The target is the E3 ubiquitin-protein ligase DTX3L from Perciformes.

Target sequence: MDDYQHPLFFEAKRLTDKEKGKIRRYFQKKRDSGGGECSAVEPAEGDAYKISFVAKEDQERVLQKKFHNISLPSGDVRLTLNRAVAPQTPEAVAPQTPETPETPETPEQPSCSHSQVNIYIL

Starting minibinder: SLDLDRMSDREIEREIRRLIDRFRRKYRRDEEAAEAERDYIWRVLRRFAKRNPRSARRLREEFEDLLD

Backbone model:
């Protein structure tokens, strides 16, 4: 079923199925990750992966933790979770040129109402 | 699988605790092998929460403590 309504995204090197399973199990452990009931790790765009939580509270606790350290067979990884697949955050701007400072004012649209138009121009 | 509509809240809680106990024994041996049972228990807890959210939350907290 589709009870996984609270996605988070992270970038990582190519993961094996075994490694995706280990990451899922890590995010199911509340003390370590802040998380809980969640989907399998799914590929997303580029080098990104998606994991989706059932409870919004779990998603929020996971997001509050800046770094998630997980031991994988290929070595330890440190993951940072984001609400969007390709954030236009300081990391995308860190090698910024003076010509194109691109930072999105809001992440993905939070709703599908009239406000959708106001997000960009007014 | 559990038919919650034909059970009292007390009976439902008892059966969930039986599922959790069986899960705990399997989980101790192999966390990966117990994933299907984990997912099932979470689904049953969500269904139970619709009729008794306080009891379901208490059970969910006990269950989640086992995962840690």
């Amino acid at each position: 079923m589709d009870d996984y309504q609270h996605p988070l995204f992270f970038e990582a090197k190519r993961l094996t199925d075994k490694e995706k399973g280990k990451i899922r199990r890590y995010f199911q452990k509340k003390r370590d990750s802040g998380g809980g009931e969640c989907s399998a790790v799914e590929p997303a765009e580029g080098d990104a992966y998606k994991i989706s939580f059932v409870a919004k509270e779990d998603q929020e606790r996971v997001l509050q933790k800046k770094f998630h350290n997980i031991s994988l067979p290929s070595g330890d990884v440190r993951l940072t979770l984001n609400r969007a697949v390709a954030p236009q955050t300081p990391e995308a701007v860190a090698p910024q040129t003076p010509e194109t400072p691109e930072t999105p004012e809001t992440p993905e649209q939070p709703s599908c109402s009239h406000s959708q138009v106001n997000i960009y121009i007014l | 699988s559990l038919d919650l509509d034909r059970m009292s809240d007390r009976e439902i809680e008892r059966e969930i605790r039986r599922l959790i106990d069986r899960f705990r024994r399997k989980y101790r041996r192999d966390e990966e092998a117990a994933e299907a049972e984990r997912d099932y228990i979470w689904r049953v807890l969500r269904r139970f929460a619709k009729r008794n959210p306080r009891s379901a939350r208490r059970l969910r907290e006990e269950f989640e403590d086992l995962l840690d």

All structures and binding effects here are computed predictions, not experimental results.

## Round 1

The binder mutations are Y27F/D68P. Y27 grazes target K29, while the terminal D68 hydrogen-bonds to the backbone of target K30 and R31. The pair is predicted to weaken binding sharply, so the starting design remains the baseline. F27 has no stable contact, and P68 only brushes target K29 and D32. Losing the tail's hydrogen bonds without compensation may be the cost.

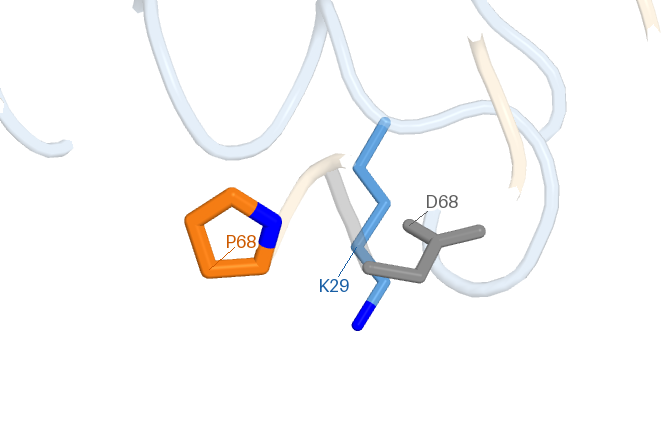
D68P near target K29, with the old binder overlaid on the new pose (old side chain gray, new orange, target blue). In every panel, a dashed line is a polar contact in that particular model; the description keeps to bonds found in a majority of the models.

## Round 2

R10A/Y27F changes two residues in binder helix 1: R10, which has no lasting target contact, and Y27, beside target K29. Binding is predicted to weaken greatly. No reliable pose emerges, and the old contacts do not explain the loss.

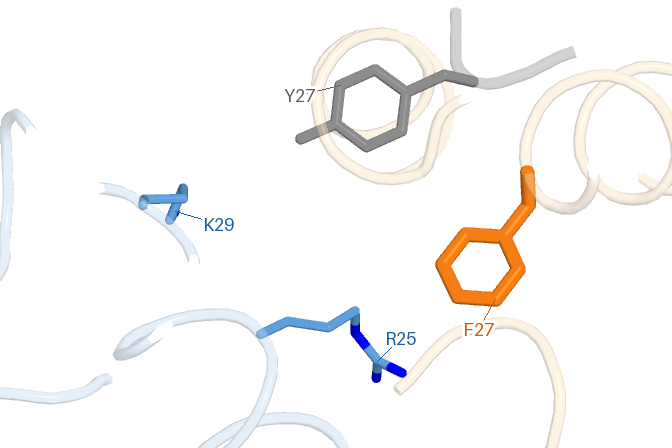
Y27F with target R25 and K29.

## Round 3

R43L/D68S replaces an arginine that skims target E37 and the aspartate bonded to the backbone of target K30 and R31. This is predicted to weaken binding severely. The binder cannot be placed with confidence, perhaps because its tail loses its hold.

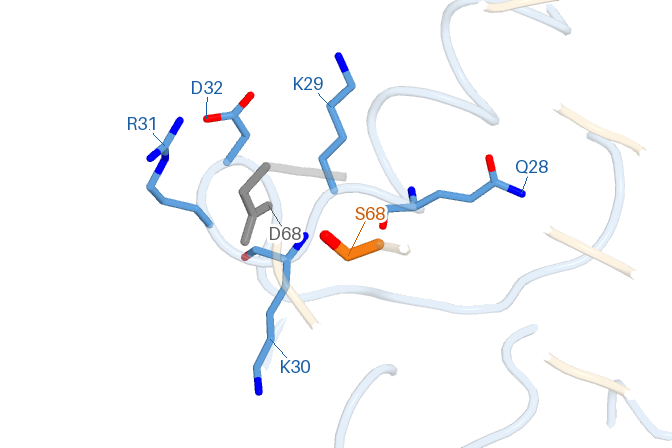
D68S overlaid on the baseline pose, with target Q28 through D32.

## Round 4

E32K/D68P alters the same tail residue along with E32, which forms a salt bridge with target K18 and rests against target R25. The prediction is much weaker binding, with an uncertain pose. Giving up both sets of contacts may be too much for this baseline.

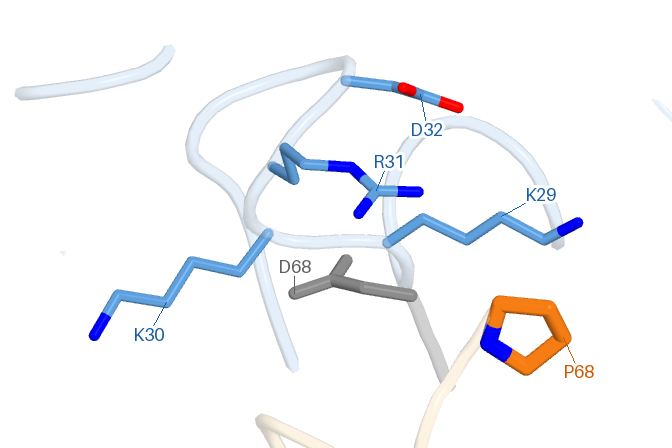
D68P on the baseline pose, with target K29 through D32.

## Round 5

In R38M/D65R/D68P, the outgoing R38 hydrogen-bonds to target Q28, D65 has no stable partner, and D68 holds target K30 and R31. The combination is predicted to strengthen binding and becomes the baseline.

The binder shifts: M38 lies against target R24 and Q28, R65 grazes target R31, and P68 meets target R25. Binder Y27 gains a hydrogen bond to target R25, and binder E64 one to the backbone of target K30. Methionine may suit this basic surface by offering packing without positive charge, though its effect is not isolated.

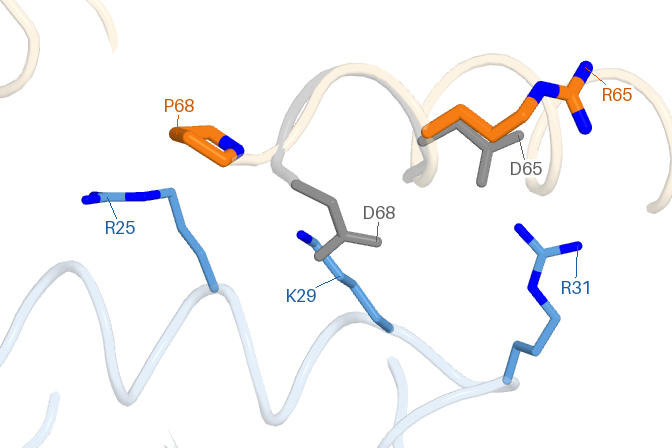
D68P and D65R with target R25, K29 and R31, the old binder overlaid on the new pose.

## Round 6

D21A/Y27F/A36P/M38Q changes Y27, bonded to target R25, and M38, against target R24 and Q28. D21 and A36 lack stable contacts. The set is predicted to weaken binding substantially. In a shifted pose, F27 only brushes target K29, Q38 hydrogen-bonds to target Q28, and binder E64 and L67 lose hydrogen bonds. Proline may also distort binder helix 2.

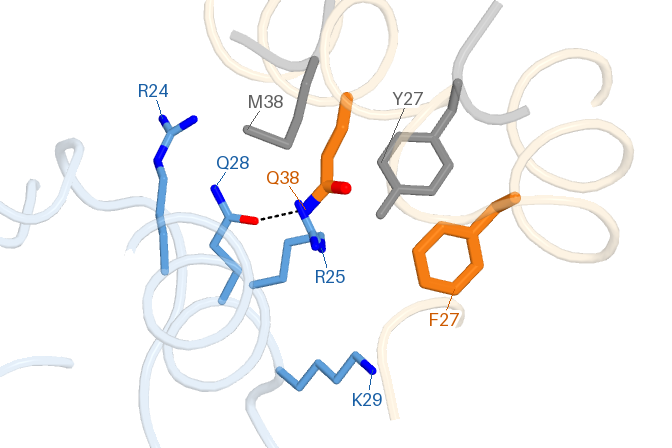
M38Q and Y27F with target R24, R25, Q28 and K29.

## Round 7

Next is Y27F/E31S/E35K/R46L. Y27 contacts target R25 and E31 grazes target K18, while E35 pairs with target R24 and R46 with target D3 and E37. Predicted binding weakens steeply, leaving no dependable pose. The lost salt bridges are a plausible cause.

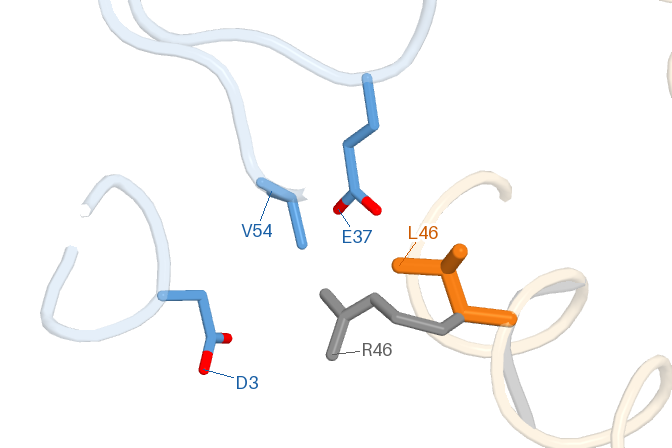
R46L on the baseline pose, with target D3, E37 and V54.

## Round 8

E31I/E35Q/D39E/P68Y alters E31 near target K18, both acidic partners of target R24, and P68 against target R25. It is predicted to weaken binding greatly. The pose is unresolved, but neutralizing one acid and lengthening the other could spoil the pairing with target R24.

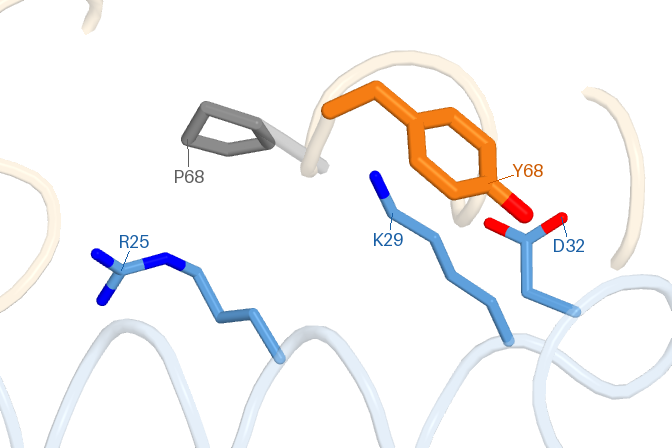
P68Y on the baseline pose, with target R25, K29 and D32.

## Round 9

The mutations are E31R/W42Y/R46I/E64L. E31 sits near target K18, W42 covers target Q28, G36 and E37, R46 bridges target D3 and E37, and E64 holds target K29 and K30. Binding is predicted to be far weaker, with no credible pose. A smaller aromatic ring and lost polar contacts may both contribute.

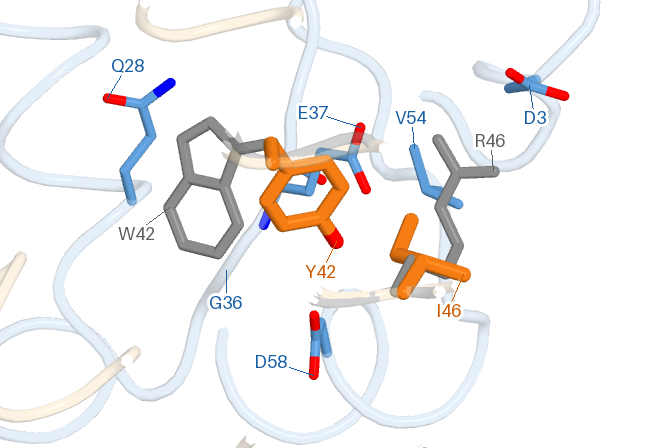
W42Y and R46I on the baseline pose, with target D3, Q28, G36, E37, V54 and D58.

## Round 10

D21A/R24M/Y27F/E64D changes two binder residues without stable contacts, plus Y27 at target R25 and E64 at target K29 and K30. These are predicted to weaken binding sharply. F27 still rests on target R25, and D64 bonds to the backbone of target K30 and R31. However, binder M38, R46 and P68 each lose packing, possibly because the shorter aspartate draws the binder slightly out of place.

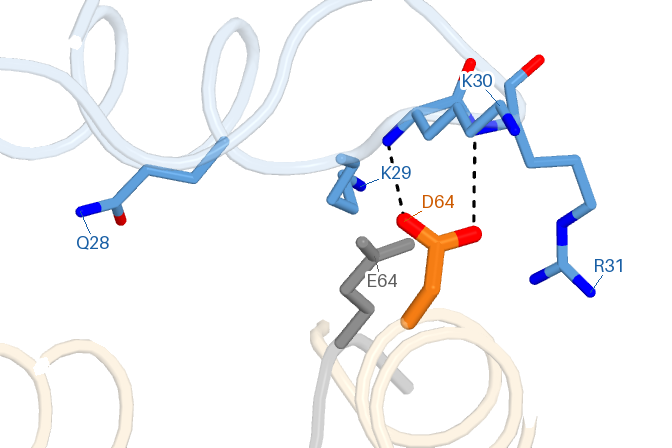
E64D with target Q28 through R31.

## Round 11

D5A/E32K replaces two acids, neither in steady contact with the target in this baseline. The pair is predicted to strengthen binding and is carried forward. A5 and K32 have no stable partners either, so direct contacts do not explain the gain. Unlike in round 4, E32K now costs no salt bridge.

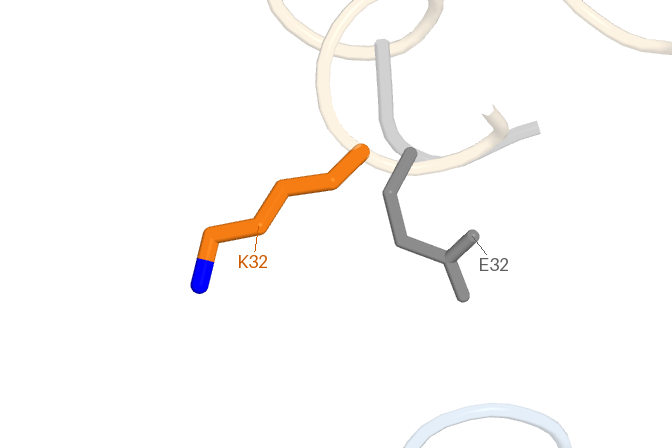
E32K, with no target residue close enough to draw.

## Round 12

Y27W/E31M/E35D/M38Q affects Y27 at target R25, E31 now paired with target K18, E35 grazing target R24, and M38 against target R24 and Q28. A large weakening of binding is predicted. W27 stays on target R25 and Q38 hydrogen-bonds to target Q28, but M31 only skims target R25 and D35 finds no partner. Losing the salt bridge and the packing of binder M38 may be responsible.

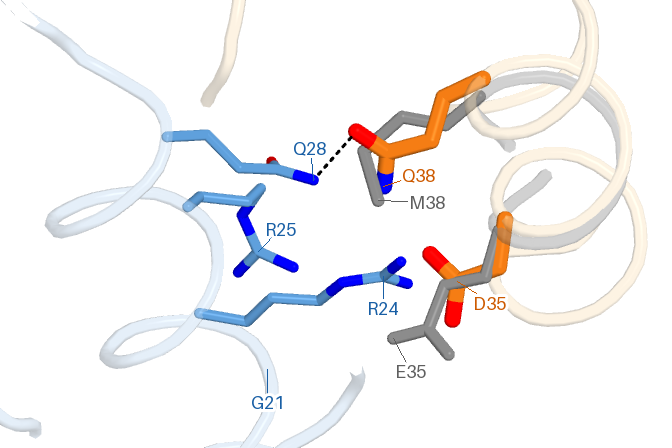
M38Q and E35D with target G21, R24, R25 and Q28.

## Round 13

E35I/D39R/R46I/P68E replaces the acids facing target R24, the arginine bridging target D3 and E37, and the proline at target R25. It is predicted to weaken binding severely. No pose is trustworthy, but binder R39 would probably repel target R24.

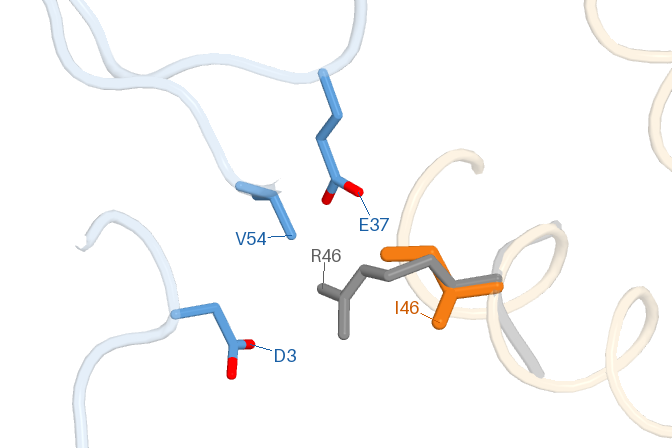
R46I on the baseline pose, with target D3, E37 and V54.

## Round 14

In D39G/R46A, both old residues form salt bridges: D39 with target R24, and R46 with target D3 and E37. Predicted binding is much weaker, and the binder has no settled position. One or both sites probably anchor it, although glycine could also loosen the helix.

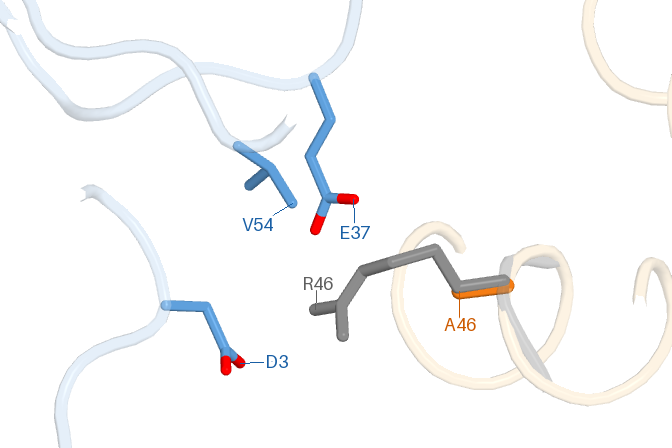
R46A on the baseline pose, with target D3, E37 and V54.

## Round 15

Of the residues changed in F23Y/Y27F/R54A/L66A, only Y27 steadily touches the target, at R25. The set is predicted to strengthen binding and becomes the baseline.

F27 keeps the packing against target R25, which Y23 also brushes. Binder E35 gains a salt bridge with target R24, R60 gains one with target D58, and W42 adds a hydrogen bond to target Q28. The benefit may therefore be indirect, and the hydroxyl of binder Y27 appears dispensable here.

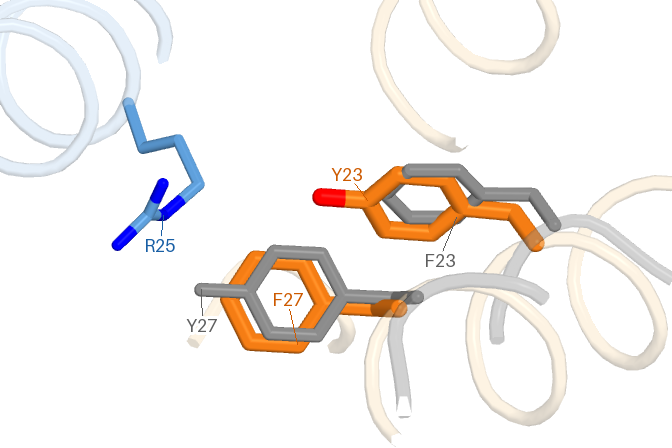
Y27F and F23Y with target R25.

## Round 16

R46H/R60K/L67F/P68G changes R46 at target D3, E37 and V54, R60 at target G35 and D58, L67 at target K29, and P68 at target R25. Binding is predicted to weaken greatly. The pose shifts, with F67 against target R25, Q28 and K29 and the G68 backbone bonded to target K29. H46 touches target M1 and E37, while K60 disengages. The arginines' lost salt bridges likely outweigh the new packing.

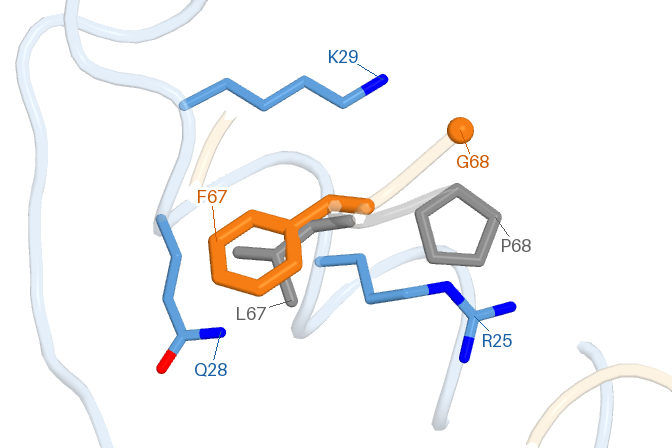
L67F and P68G with target R25, Q28 and K29, the old binder overlaid on the new pose.

## Round 17

E35T/D39Y/R60A/P68E replaces both acids paired with target R24, the arginine paired with target D58, and the proline at target R25. This is predicted to weaken binding drastically. No reliable pose remains, plausibly because those salt bridges vanish together.

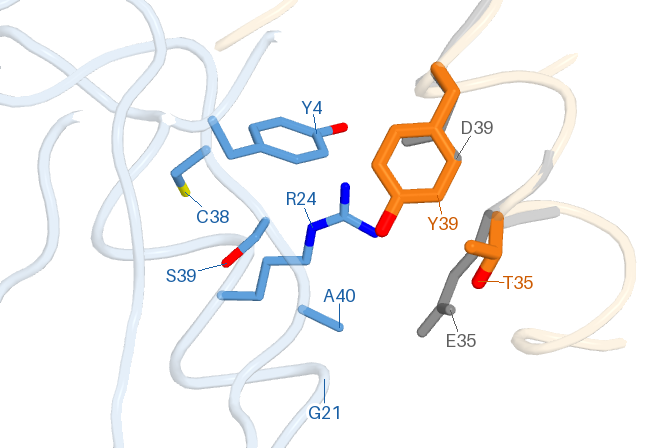
D39Y and E35T on the baseline pose, with target Y4, G21, R24 and C38 through A40.

## What the predictions favor

The best design comes from round 15 and is predicted to bind far more strongly than the start. It carries D5A/F23Y/Y27F/E32K/R38M/R54A/D65R/L66A/D68P, and its interface is modelled with confidence.

Final sequence: SLDLARMSDREIEREIRRLIDRYRRKFRRDEKAAEAEMDYIWRVLRRFAKRNPASARRLREEFERALP

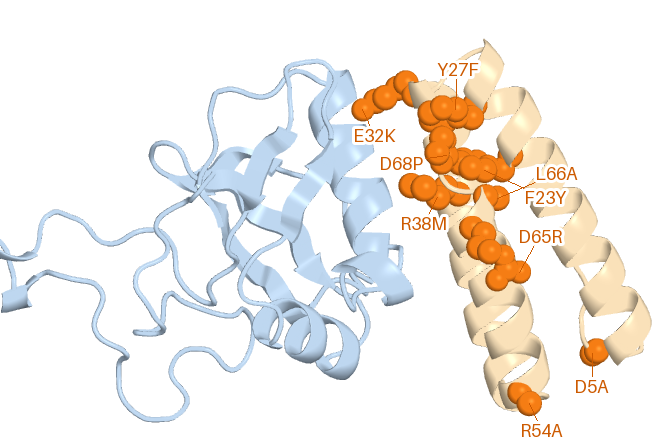
The final complex, with the target pale blue, the binder pale orange and mutated side chains as orange spheres.

The predictions favor a binder whose helix 2 matches the target's charges: acids at 35 and 39 for target R24, glutamate at 31 for target K18, and arginine at 46 for target D3 and E37. Among these, binder M38 packs against target R24 and Q28, and W42 spreads its large ring over target Q28, G36 and E37.

Outside that helix, they favor an aromatic ring at binder position 27 and proline at 68 against target R25, arginine at 60 for target D58, glutamate at 64 for the backbone of target K30, and leucine at 67 against target K29.

They argue against removing the charges at binder positions 35, 39 and 46, placing glutamine at 38, or putting proline or glycine in helix 2, although every mutation was tried alongside others. Context matters: Y27F, E32K and D68P all appear in designs predicted to bind much more weakly, yet all belong to the best one.